The target is an exonuclease domain-containing protein from Amphritea.

Target sequence: MNLICLDLEASGLGPHSYPIEVAWKSTAGQSDSFLINPDSVPGWDFWDEYAEELHNLCVSELREKGVTADVACQRLNEQLQGLDVLSDAWEFDSFWLSRLFEATGETMAFRLIGLPALLSPDELLTYKLICKGQWRQHRAMNDVDHIIEAVLRVHSDRDA

Starting minibinder: LTQDEKDELIIDAFKQLVVIVTEMGKTGHPLAPEAWKLQDKLSKIVIRVAVSLHRRRKRRGLQ

The two are predicted to dock like this:
């Protein structure tokens, strides 16, 4: 099964929140991850201290190591153009991707799909049980690895 | 329901609100500014729910 999975971390959950970390990985072994410098977008200044407990990133790290929003959009489009990309939190990730691409004026060149596009309702229940047995650090690449592992375990059970 | 399951329902319901509010904004719905204010207020509660869930899972299983 060829699978491409993406995960984001964000400054919070509010309407003014924005993505701060992106990671994606394919089962073919391709991957990328990066931070986004919020100073590259006017008005990206919302910061939720409770969200910081989840992702363990700080604004100074984003400013030092993050790419600009323009570079982020260009990398994602170049790497993922024309592909279906899985998110296990489609509602949030689609919101934050739209914040990113709207900020730069670029059109997203790939399609974000949710777990229901790949898994039956019973398989979604199994996926959730597998995820409860995993520990996630809320860092995008670590979470992508766990999502891929869970989907592949559920998919292999189809042949049993 | 366990406390984790209650918290997951709250977070899942908020995810649907984000979808609705986003669509209202895209279509220029006249009540979209009020919907953004509601999302903003609720997000401050929901993030605390998410942190509580995270802390409980960390204590329970994955120190």
């Amino acid at each position: 099964m060829n699978l491409i999975c993406l995960d984001l971390e964000a400054s919070g959950l509010g309407p003014h929140s924005y993505p701060i970390e992106v990671a994606w990985k394919s089962t073919a072994g391709q991957s990328d991850s990066f931070l986004i410098n919020p100073d590259s977008v006017p008005g990206w200044d919302f910061w939720d201290e409770y969200a910081e407990e989840l992702h363990n990133l700080c604004v100074s790290e984003l400013r030092e190591k993050g790419v600009t929003a323009d570079v982020a959009c260009q990398r994602l489009n170049e790497q993922l153009q024309g592909l279906d990309v899985l998110s296990d939190a489609w509602e949030f990730d689609s919101f934050w991707l739209s914040r990113l691409f709207e900020a730069t004026g670029e059109t997203m060149a790939f399609r974000l799909i949710g777990l229901p596009a790949l898994l039956s309702p019973d398989e979604l229940l199994t996926y959730k049980l597998i995820c409860k047995g995993q520990w996630r650090q809320h860092r995008a690449m670590n979470d992508v690895d766990h999502i891929i592992e869970a989907v592949l375990r559920v998919h292999s059970d189809r042949d049993a | 329901l366990t406390q984790d399951e209650k918290d997951e329902l709250i977070i899942d319901a908020f995810k649907q609100l984000v979808v609705i509010v986003t669509e209202m904004g895209k279509t220029g719905h006249p009540l979209a500014p009020e919907a953004w204010k509601l999302q903003d207020k609720l997000s401050k509660i929901v993030i605390r729910v998410a942190v509580s869930l995270h802390r409980r899972r960390k204590r329970r299983g994955l120190q």

Nothing here has been measured: all structures and effects on binding are computed predictions.

Against the target, the binder's S43G form is predicted to perform far worse than the starting design. In helix 2, S43 rests against target L13, while the glycine candidate has no reliable pose. Removing the side chain may cost both packing and helix stability in this sequence.

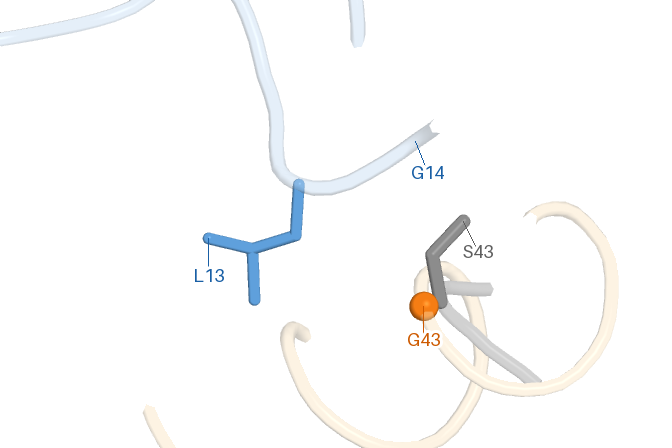
S43G overlaid on the earlier pose near target L13 and G14, with the old side chain gray, the new residue orange and the target blue. Each close-up shows one of several predicted models, with close polar atoms joined by dashes; only those that persist from model to model count as bonds in the text.

Consider V19L, in helix 1. Relative to the starting design, predicted affinity is sharply lowered. Valine packs against target E91, and leucine keeps that contact while reaching target W90. The added contact does not explain the loss, though the longer side chain may fit less comfortably.

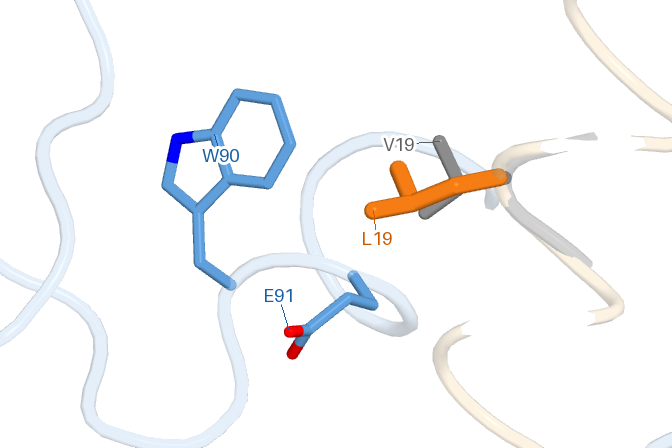
V19L with target W90 and E91.

The binder carrying Q39S shows a large predicted loss of affinity. Glutamine in helix 2 lies against P15 in a target loop, which serine only grazes. Binder R48 gains a hydrogen bond to target Y50, but this apparently cannot make up for the shorter reach at 39.

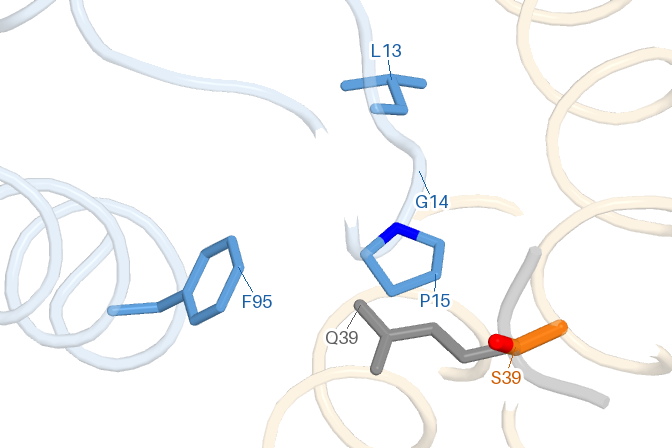
Q39S with target L13, G14, P15 and F95.

With Q39A and I47K together, affinity is expected to sink far below the starting design's. No dependable pose emerges. Alanine shortens the side chain facing target P15, and lysine puts a charge where isoleucine nestles among target L13, D48, Y50 and A51. Either mutation could be responsible.

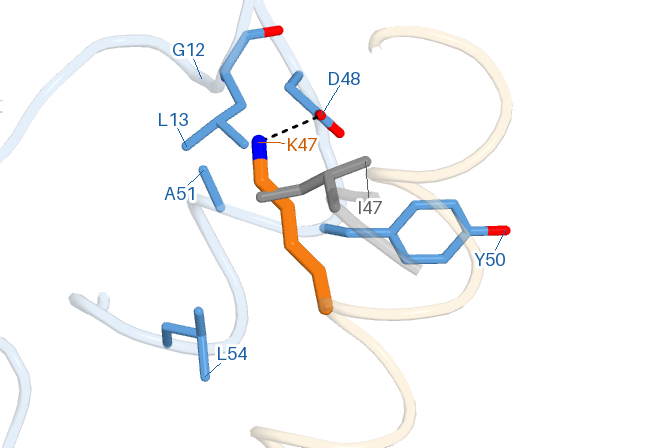
I47K with target G12, L13, D48, Y50, A51 and L54.

The computed verdict on K15N is strongly detrimental. The lysine in helix 1 packs against target E91 and F92, and with asparagine the binder's placement becomes uncertain. A long, positively charged side chain plausibly suits this acidic and aromatic pair better than a short amide.

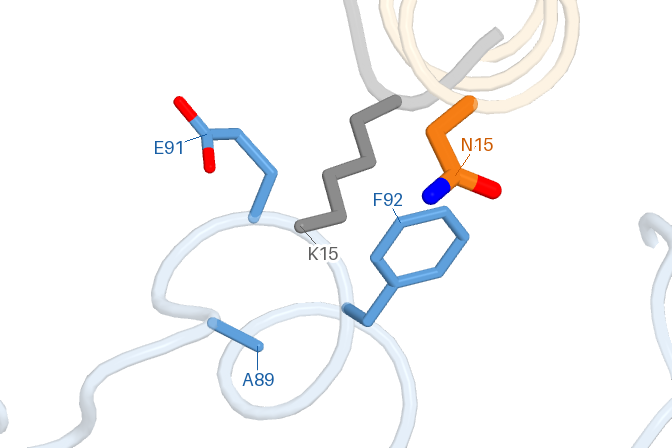
K15N with target A89, E91 and F92.

The K58F form is predicted to perform worse than the starting design. Near the end of helix 2, lysine just brushes target W135, whereas phenylalanine packs against it. Binder W36 also picks up target F95, and binder H54 forms a hydrogen bond to target H138. These gains leave the decline unexplained.

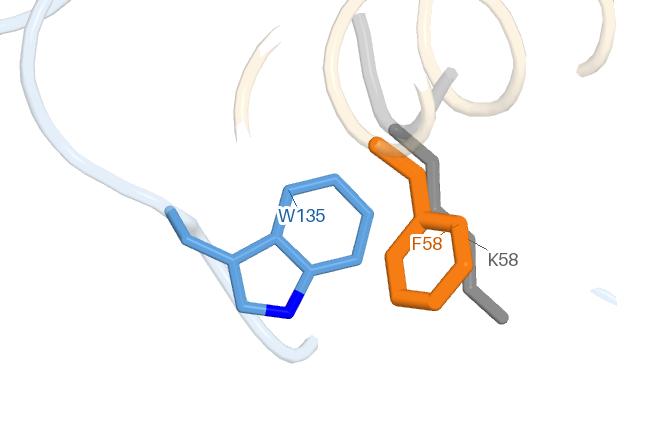
K58F with target W135.

Consider L31D with W36Y, both in helix 2. Predicted affinity is raised, and this candidate becomes the best design so far. Position 31 has no lasting target contact before or after, and tyrosine touches target P15 more lightly than tryptophan does. The contacts do not account for the gain, and neither mutation can be credited alone. Both are carried forward.

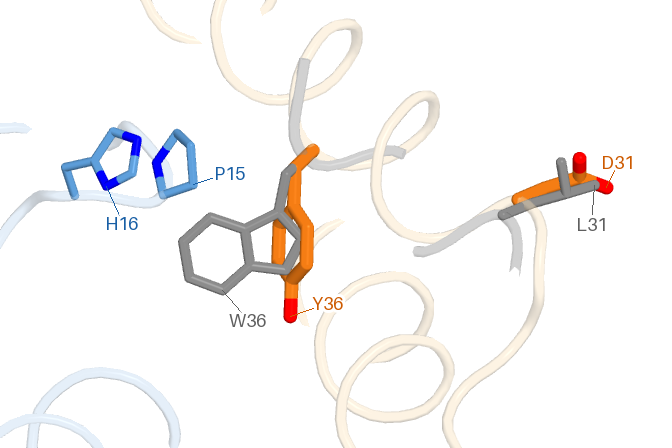
W36Y and L31D with target P15 and H16.

In comparison to the best design so far, the binder carrying D40Y and R48Y shows a steep loss of computed affinity. Binder D40 sits against target P15, and binder R48 against target Y50. With two tyrosines there is no credible pose. The rings may fit poorly, or the lost charges may matter.

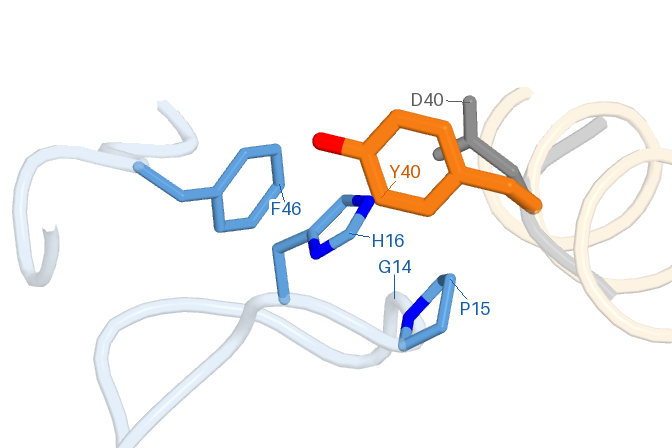
D40Y overlaid on the earlier pose, with target G14, P15, H16 and F46.

The H54N candidate's predicted affinity stays about level with the best design so far. The binder's histidine packs against target L54 and H138, and asparagine keeps only the L54 contact. The contact with H138 therefore seems dispensable. The mutation is not kept.

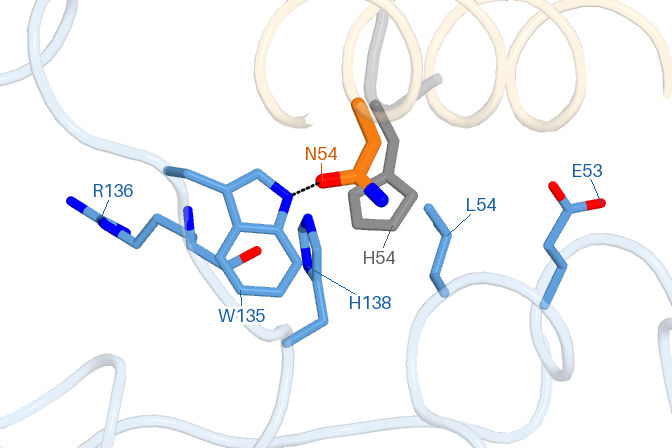
H54N with target E53, L54, W135, R136 and H138.

For F14W, the modelled verdict is severely detrimental. The binder's phenylalanine in helix 1 packs against target F92, and the tryptophan candidate finds no trustworthy pose. Since both side chains are aromatic, the larger ring system may simply not fit.

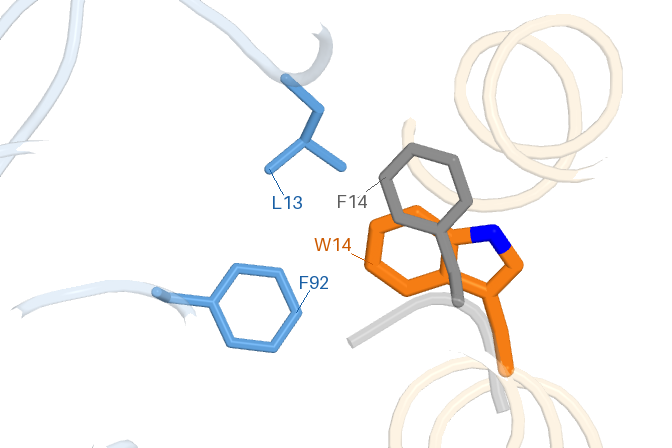
F14W with target L13 and F92.

The form with D40N and V46P is expected to perform far worse than the best design so far. Binder D40 and V46 contact target P15 and L13 respectively, and the pose is unreliable once they change. Proline probably disrupts helix 2, but this pair cannot separate that effect from the loss of aspartate's charge.

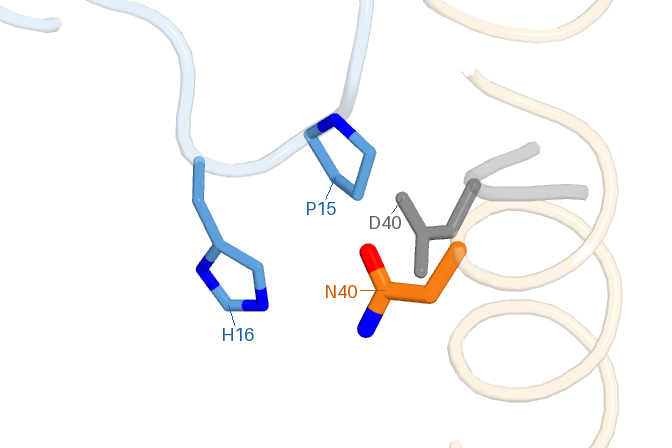
D40N with target P15 and H16.

Consider S43G again, now alongside L31D and W36Y. Predicted affinity is raised, and the mutation joins the best design so far. Glycine gives up most of serine's contact with target L13. Meanwhile, binder Q39 gains hydrogen bonds to the backbone of target L13 and G14 and packs against G14, suggesting that the loop settles closer. The same mutation fares badly in the starting design, so its effect evidently depends on the changes at 31, 36 or both.

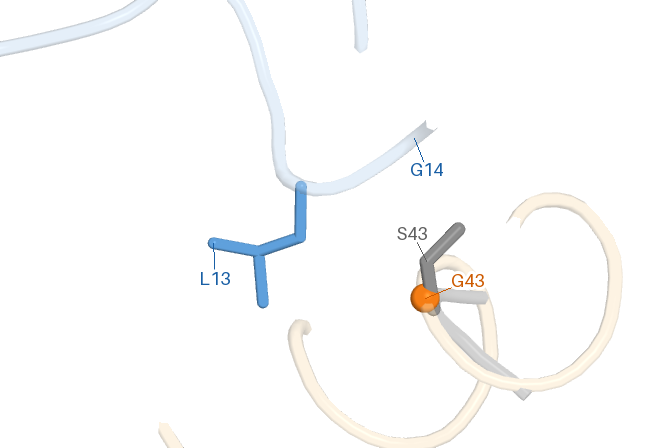
S43G with target L13 and G14.

The binder carrying R48E shows a large predicted loss of affinity against this new best design. Arginine lies along target Y50, while the glutamate candidate cannot be placed with confidence. Reversing the charge may weaken the interaction with the ring, and may be unwelcome near target D48 and E53.

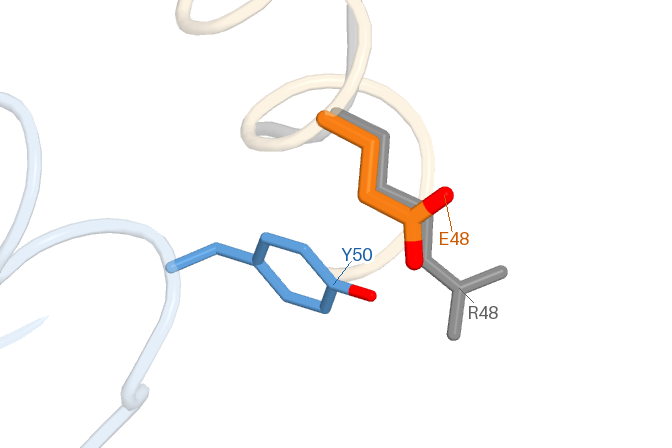
R48E with target Y50.

With Q16L and R48M, computed affinity sinks far below the best design so far, and no clear pose remains. Leucine cannot make the hydrogen bond from binder Q16 to target E91. Methionine retains some of arginine's length at the position facing target Y50, but none of its charge. Their separate effects are unknown.

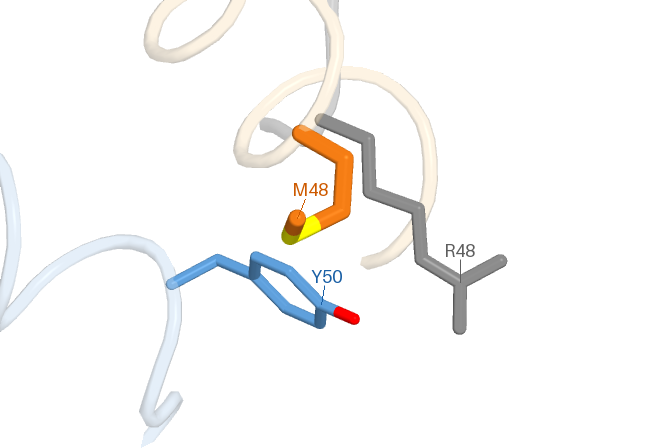
R48M overlaid on the earlier pose, with target Y50.

The predicted verdict on I47N is strongly detrimental. Asparagine still contacts target L13, D48 and A51, and adds a hydrogen bond to D48, but loses isoleucine's packing against target Y50. Binder Q39 also loses its bond to the backbone of target G14. Hydrophobic filling appears to be worth more here than a polar bond.

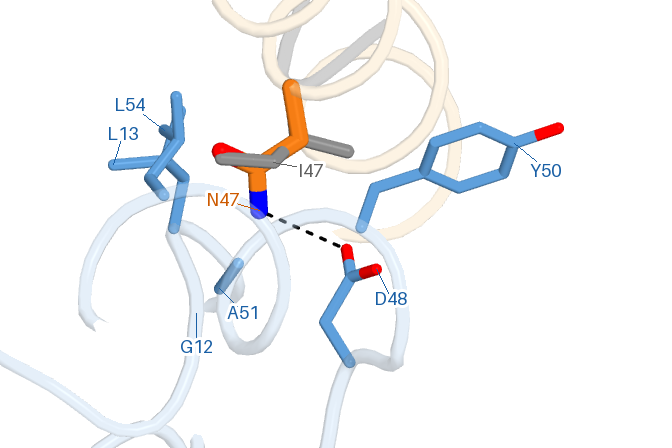
I47N with target G12, L13, D48, Y50, A51 and L54.

Against the target, the form with D40N as its only new mutation is predicted to perform far worse than the best design so far. Aspartate packs against target P15, whereas asparagine yields no convincing pose. Their similar size suggests that the negative charge matters, although the proline contact does not show why.

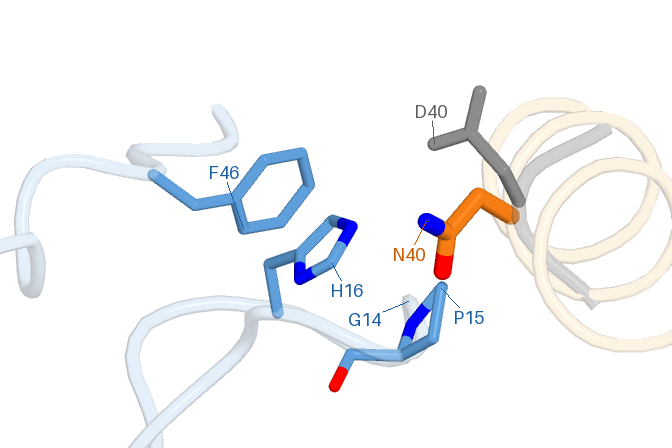
D40N overlaid on the earlier pose, with target G14, P15, H16 and F46.

Consider Q39F. Relative to the best design so far, predicted affinity is raised, and the mutation is kept. Phenylalanine gives up glutamine's backbone hydrogen bonds to target L13 and G14, still packs against G14 and P15, and reaches target F95. Binder K44 gains contact with target F46, while binder V51 loses target E53. A ring spanning the loop and F95 seems to outweigh the lost bonds, consistent with the poor showing of short side chains here.

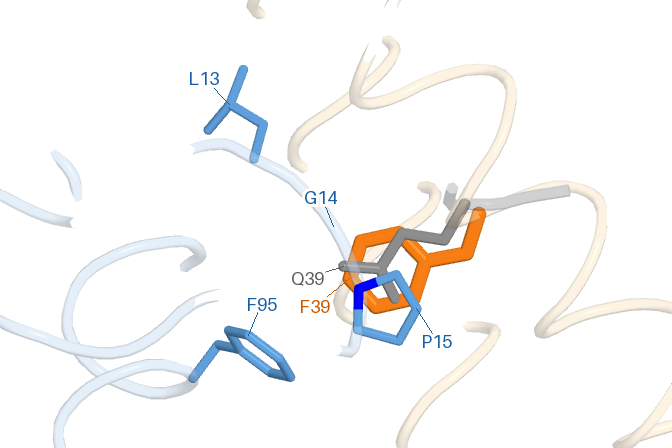
Q39F with target L13, G14, P15 and F95.

The best design overall carries L31D, W36Y, Q39F and S43G. It has a confidently modelled interface and is predicted to bind far better than the starting design.

Final sequence: LTQDEKDELIIDAFKQLVVIVTEMGKTGHPDAPEAYKLFDKLGKIVIRVAVSLHRRRKRRGLQ

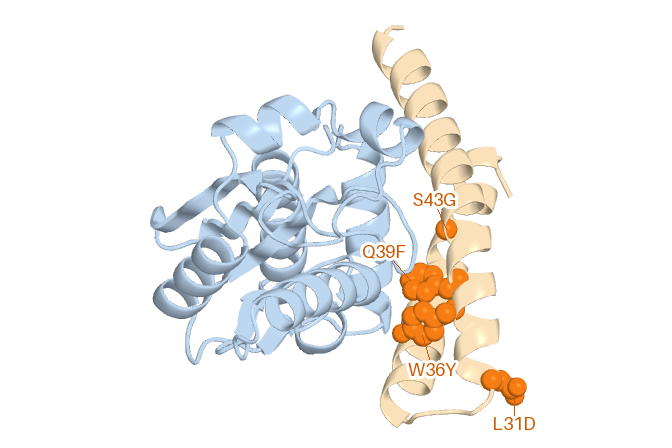
The whole final complex, with the target pale blue, the binder pale orange and side chains that differ from the start as orange spheres.

On helix 1, the predictions favor keeping binder F14, K15 and V19 against target E91 and F92. Larger side chains at 14 or 19 and a short amide at 15 are best avoided. Binder Q16 supplies a hydrogen bond to target E91, though its value is not tested alone.

Facing the target's L13–P15 loop, they favor an aromatic ring at binder position 39 that also reaches target F95, and aspartate at 40. Glycine at 43 helps in the design carrying D31 and Y36, but not in the starting one.

Further along helix 2, they favor hydrophobic isoleucine at 47 and arginine at 48, both against target Y50. Polar replacements at 47, an acid at 48 and probably proline at 46 are to be avoided. Binder position 54 tolerates asparagine, while phenylalanine at 58 is unfavorable. Extra contacts alone are a poor guide on this target, since several candidates gain them and still lose predicted affinity.